The target is a KOW domain-containing protein from Catellatospora.

Target sequence: MSGSPTNWVTGDGDMVSIGDYVALDLDSDAVGRIVAVCGDATGRPLVQVTEGHRSGKRLAVWPTQMLLRVQR

Starting minibinder: SRKEYLELKKKRIKEMLERLVKQGKVSPEAAKEVEELMVEILDRAAEDDDILDEAMTAYFELAYHIIAGKPPEVIEKALEKIQKIAKAVSQ

The two are predicted to dock like this:
Amino acid sequence: MSGSPTNWVTGDGDMVSIGDYVALDLDSDAVGRIVAVCGDATGRPLVQVTEGHRSGKRLAVWPTQMLLRVQR
Amino acid sequence: SRKEYLELKKKRIKEMLERLVKQGKVSPEAAKEVEELMVEILDRAAEDDDILDEAMTAYFELAYHIIAGKPPEVIEKALEKIQKIAKAVSQ
């Protein structure tokens, strides 16, 4: 069912979806990959942090917190 | 550097709030209050990652609710989170 979106608009107005890499507008070293929709009522993206001191954590974030990044 | 990163955050907060004012989504007065609260928090808690994470998260929640056109009570509740953090850091 399409009740929860899998696309979000970032703080800069970019469209992102599951699989995209994003910086989290927090600490300068927080980068992650959108891996799922959070299971709570907000439907926020769940980001697997891959860079920074929070590496290895999954965070449900507000879409405005994300900045689209290409990490290769 | 950490200081340069925090100055970038202040700049990005100002830019987002200016866009929201220009789009008519928030009043200039409310935008100014939010910006001033966030700058104060970023300055006073510059070395406290837990406070910074809490404040930035509350800011992004507030910005999201404004963009989504949520009812005023939802927006005011999110603003109260930021106000409480600012009060706590100004002791």

All structures and binding outcomes described here are computed predictions, not measurements.

## I67R on helix 3

With I67R in place, the binder is predicted to bind far better than the starting design. The original isoleucine only grazes target T64. Arginine reaches a target strand, lying against V9 and hydrogen bonding to the backbone of V9 and T10. Its length and hydrogen-bond donors appear well suited to exposed backbone carbonyls. Elsewhere, binder K9 and M16 gain contact with target D25 and T64, respectively, and binder R12 gains a salt bridge to target D29. This variant becomes the reference, the best design so far, on which further swaps are made.

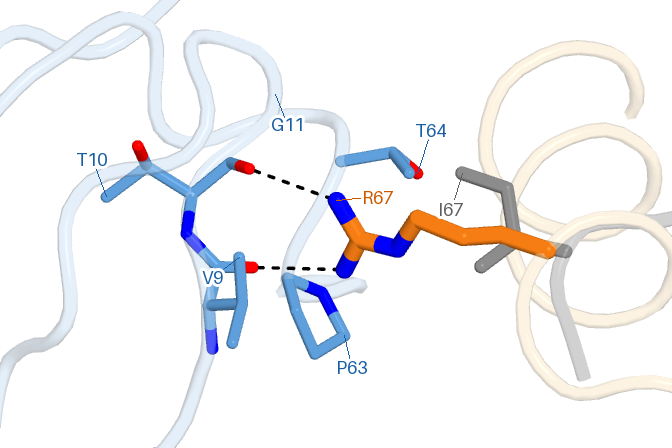
I67R near target V9, T10 and T64, with the old side chain gray, the new one orange and target residues blue. Here and below, any dashes link polar atoms that lie close in one sampled model; only those that persist from model to model count as bonds in the text.

## D48N in a loop

Against the reference, D48N is predicted to leave binding about the same. Neither aspartate nor asparagine makes lasting contact with the target, so the charge on this binder loop residue seems to matter little. The swap is not kept.

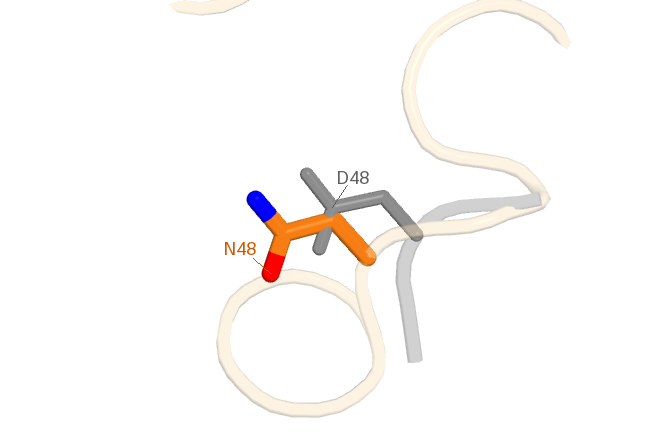
D48N, with no target residue close enough to be drawn.

## A63H on helix 3

The binder carrying A63H falls far below the reference in predicted binding. Both side chains rest against target T64, but with histidine, binder K9 no longer packs against target D25. Alanine probably fills a tight space where an imidazole ring disturbs the fit. A63 stays.

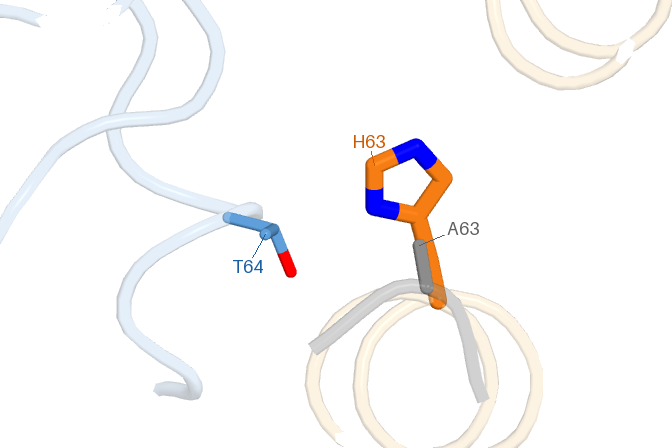
A63H beside target T64.

## K70S in a loop

K70S is expected to give about as good a binder as the reference. Neither residue engages the target steadily. Elsewhere, binder Y5 gains contact with target S28, while binder K9 and H65 lose their packing against target D25 and W62, respectively. These shifts have little apparent net effect, and K70 is retained.

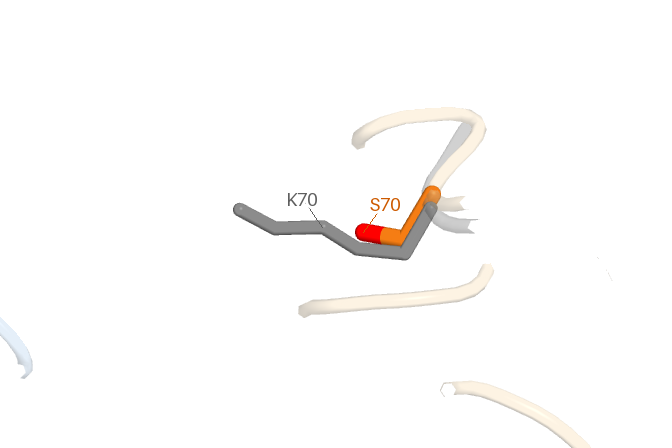
K70S, with no target residue near enough to appear.

## A46P in a loop

The A46P variant is predicted to bind about as strongly as the reference. This binder position has no persistent target contact before or after the swap. Proline restricts the backbone, which the loop seems to tolerate without benefit, and the reference stands.

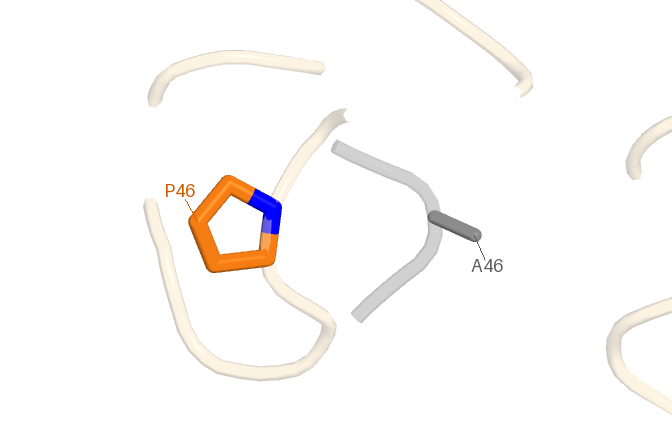
A46P, with the old binder laid onto the new pose and no target residue close enough to be drawn.

## F60T on helix 3

With F60T in place, modelled binding is far worse. In the reference, the phenylalanine contacts target D25, W62, T64 and Q65, and its backbone hydrogen bonds to T64. The threonine variant cannot be placed reliably on the target, so its contacts are unknown. A small, branched side chain probably cannot replace the broad surface of the ring. F60 stays.

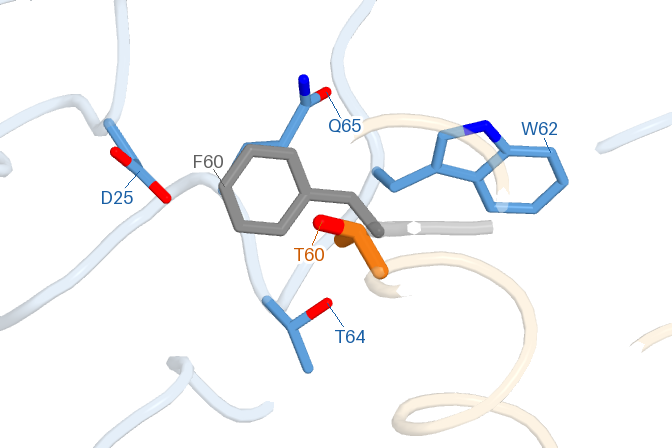
F60T with target D25, W62, T64 and Q65.

## R12K on helix 1

Against the reference, R12K is predicted to make a far poorer binder. Arginine forms salt bridges with target D25 and D29 and lies against target L67, whereas lysine holds no steady contact. Binder Y5 also loses its packing against target D27, and binder K9 loses both its packing against target D25 and its hydrogen bond to target L26. A new salt bridge between binder D53 and target R54 does not compensate.

Since the charge is unchanged, the site likely depends on arginine's reach and its flat guanidinium group, which can engage both carboxylates. The swap is discarded.

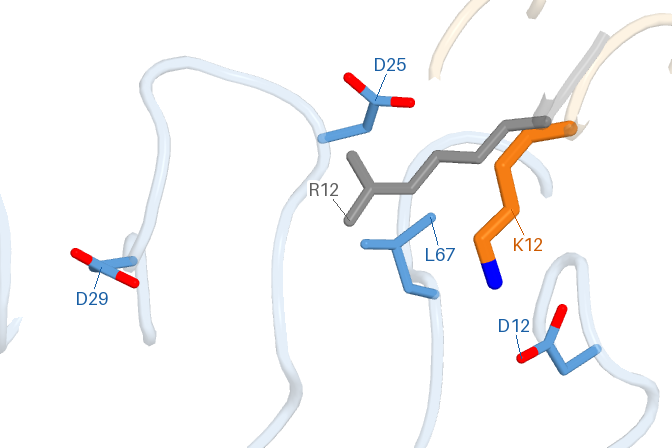
R12K with target D12, D25, D29 and L67.

## E61Y on helix 3

The binder carrying E61Y underperforms the reference in predicted binding. Glutamate and tyrosine both lie against target W62. Binder Y5 gains contact with target S28 and hydrogen bonds to target D29, while binder K9 loses its packing against target D25. These mixed changes do not clearly explain the decline, but offering the tryptophan another aromatic partner brings no advantage. E61 is retained.

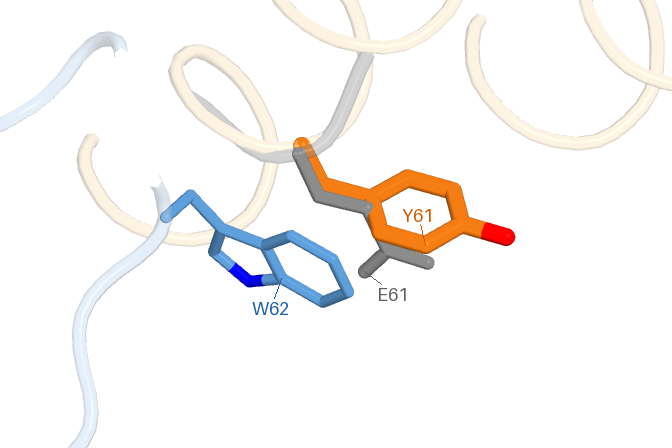
E61Y beside target W62.

## K9H on helix 1

K9H is expected to leave the binder weaker. Lysine forms a salt bridge with target D25 and a hydrogen bond to the backbone of target L26. Histidine still touches D25 and hydrogen bonds to it, but makes neither of those original links, and binder R12 loses its salt bridge to target D29. A shorter, mostly neutral side chain seems a poorer match for this acidic loop. K9 stays.

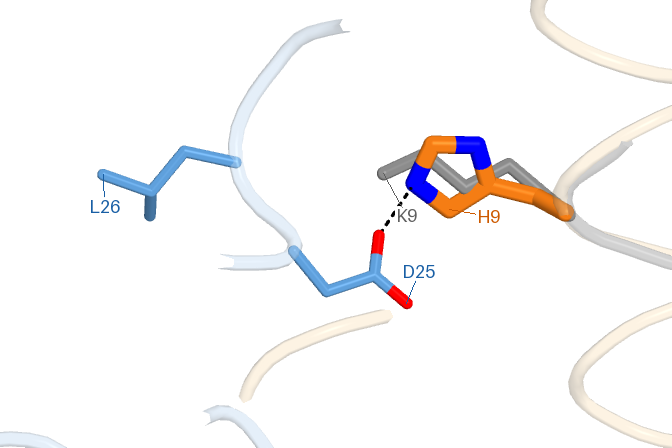
K9H with target D25 and L26.

## F60V on helix 3

The F60V variant is predicted to bind far less strongly than the reference. As with threonine, no dependable bound arrangement emerges once the ring against target D25, W62, T64 and Q65 is gone. Valine has threonine's shape without its hydroxyl, so hydrophobic character alone appears insufficient. The reference is unchanged.

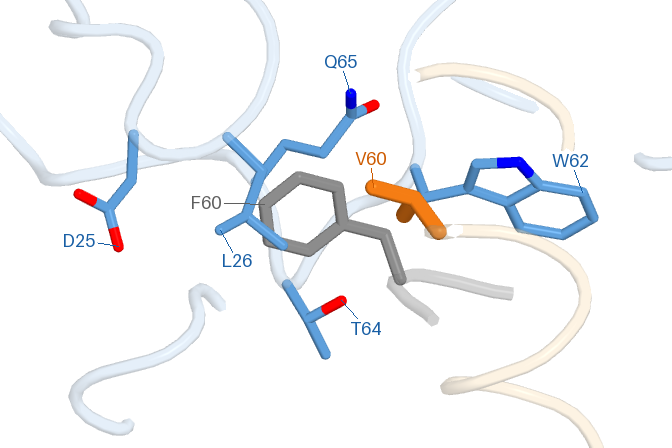
F60V with target D25, L26, W62, T64 and Q65.

## R67N on helix 3

With R67N in place, computed binding is far worse. Arginine's hydrogen bonds to the backbone of target V9 and T10 disappear, and asparagine finds no lasting partner. Its amide can donate hydrogen bonds but probably falls short of the strand. R67 is kept.

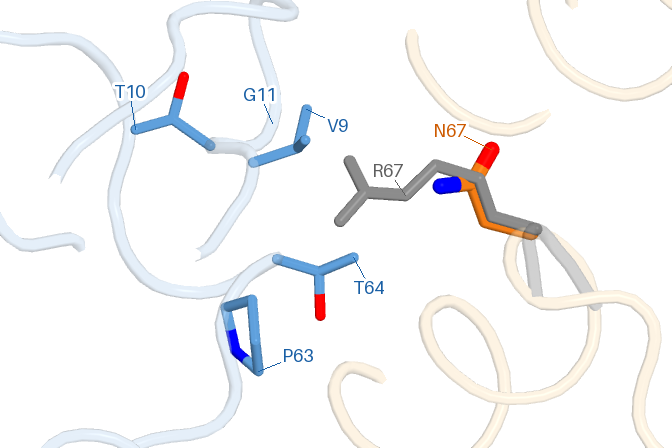
R67N with target V9, T10, G11, P63 and T64.

## R12H on helix 1

Against the reference, R12H is predicted to give a much poorer binder. Histidine only brushes target D25 and L67, and the salt bridges to target D25 and D29 are gone. Binder K9 also stops packing against D25. Histidine has neither arginine's length nor its dependable charge, which plausibly accounts for the loss. R12 stays.

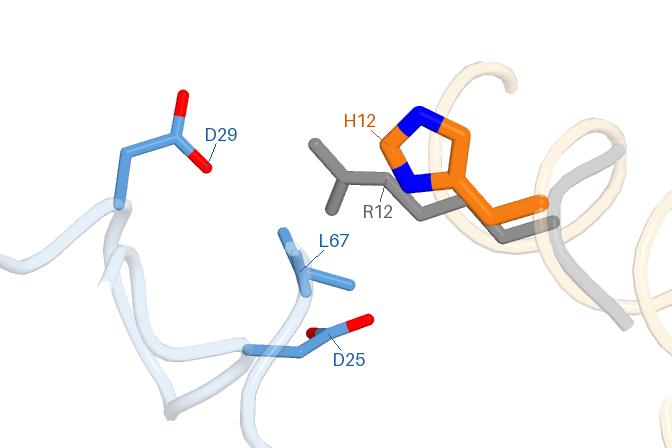
R12H with target D25, D29 and L67.

## H65V on helix 3

The binder carrying H65V roughly matches the reference in predicted binding. Histidine lies against target W62, while valine makes no steady contact. That interaction seems dispensable, perhaps because binder F60, E61 and Y64 also meet the tryptophan. The swap is not carried forward.

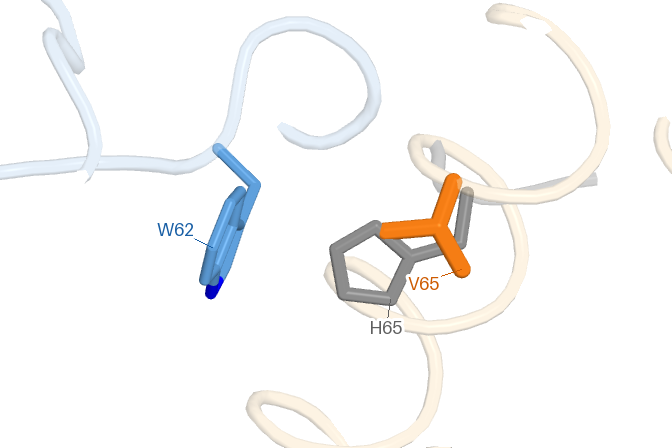
H65V with target W62.

## L8K on helix 1

L8K is expected to leave binding about equally good. Leucine scarcely reaches target D29, whereas lysine forms a salt bridge with it. An added ion pair need not help, since the cost of shedding water and ordering a flexible side chain may cancel the attraction. The reference keeps L8.

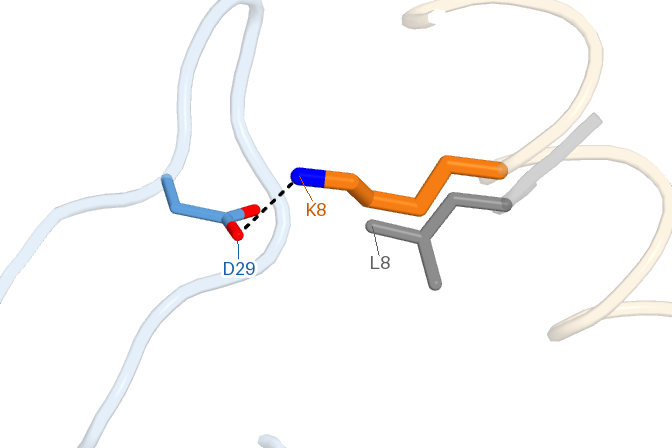
L8K beside target D29.

## R67V on helix 3

The R67V variant is predicted to bind far less strongly. Valine only skims target T64, as the starting isoleucine does. The contacts with target V9 and T10 are lost, along with the packing of binder K9 against target D25. Shorter residues, whether polar or nonpolar, thus seem unable to engage the strand, and R67 remains.

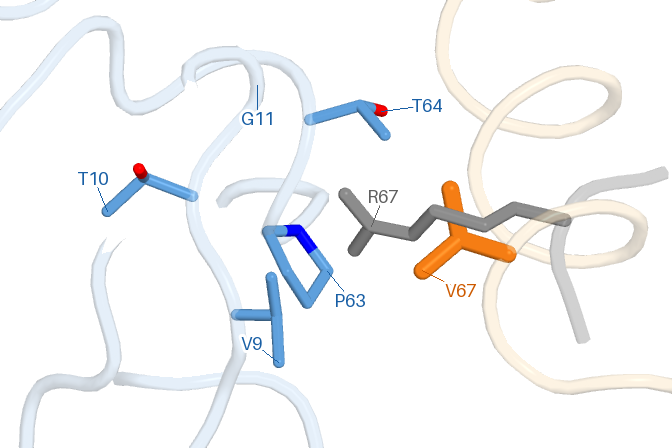
R67V with target V9, T10, G11, P63 and T64.

## E61L on helix 3

With E61L in place, predicted binding is far worse. Leucine touches target W62, as glutamate does, while binder H65 loses its contact with that ring. The same loss is tolerated in H65V, so the contacts do not explain the size of the drop. Together with E61Y, the result suggests that glutamate's charge or polarity matters. E61 stays.

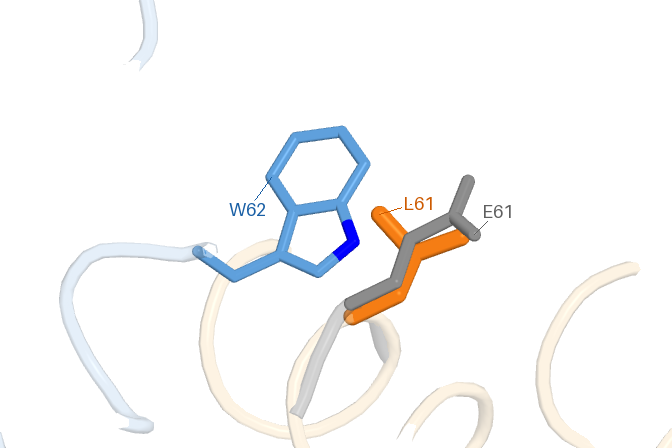
E61L beside target W62.

## F60S on helix 3

Against the reference, F60S is predicted to make a poorer binder. Serine keeps the backbone hydrogen bond to target T64 and contact with target Q65, but gives up the ring's packing against target D25, W62 and T64. Binder K9 also loses its packing against D25. Binder D49 and L52 now touch target D27, with D49 bringing like charges together.

The decline is smaller than with threonine or valine, possibly because their branching next to the backbone adds a penalty in a helix. F60 is retained.

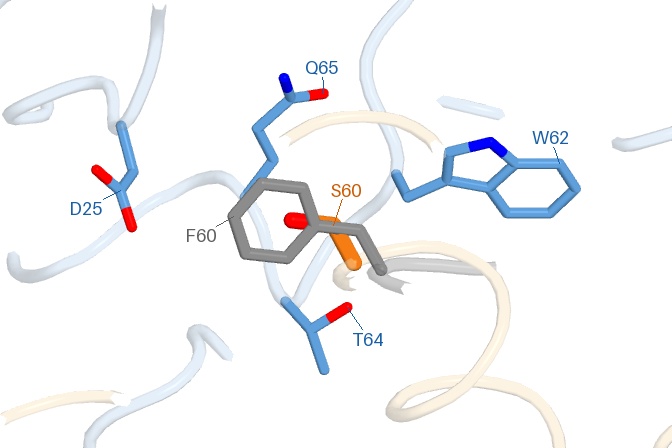
F60S with target D25, W62, T64 and Q65.

## Y5M on helix 1

The binder carrying Y5M outperforms the reference in predicted binding. Tyrosine lies against target D27 and hydrogen bonds to its backbone, whereas methionine only grazes it. Binder K9 loses its packing against target D25 but keeps the salt bridge. The contacts do not explain the gain, although a flexible side chain may be easier to accommodate beside this loop. The variant becomes the reference.

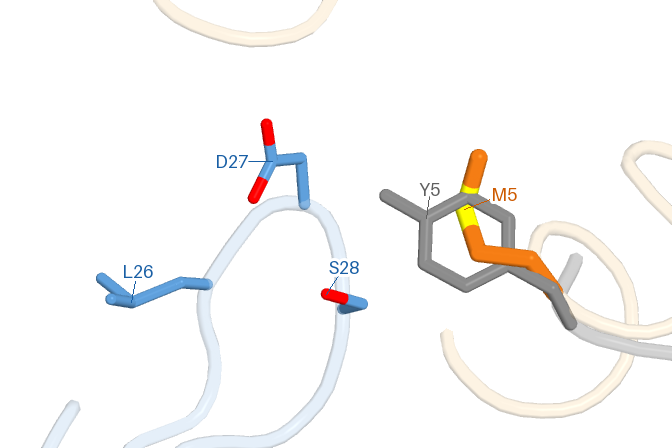
Y5M with target L26, D27 and S28.

## What the target favors

The best design overall carries Y5M+I67R. It is predicted to bind far better than the starting design, and its interface is modelled with confidence.

Final sequence: SRKEMLELKKKRIKEMLERLVKQGKVSPEAAKEVEELMVEILDRAAEDDDILDEAMTAYFELAYHIRAGKPPEVIEKALEKIQKIAKAVSQ

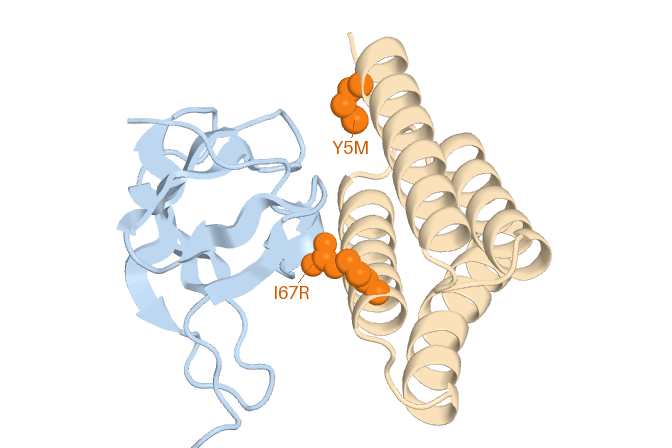
The whole final complex, with the target pale blue, the binder pale orange and the side chains changed by Y5M+I67R as orange spheres.

On binder helix 1, the predictions favor long, positive side chains facing the target's acidic loop. R12 pairs with target D25 and D29, and K9 with target D25 and the backbone of L26. Histidine is a poor substitute at either position, as is lysine at 12. Methionine is preferred to tyrosine at 5. Binder M16 and R19 contact target G11, though no swap tests their importance.

On binder helix 3, the predictions favor arginine at 67 to reach the backbone of target V9 and T10, phenylalanine at 60 to cover target D25, W62, T64 and Q65, a small alanine at 63 against target T64, and glutamate at 61 beside target W62. Binder Y64, also untested, lies against target W62 and P63. The swaps to avoid are shorter residues at 67, small and especially branched ones at 60, added bulk at 63, and leucine or tyrosine at 61. Those tried at binder positions 8, 46, 48, 65 and 70 leave predicted binding about the same.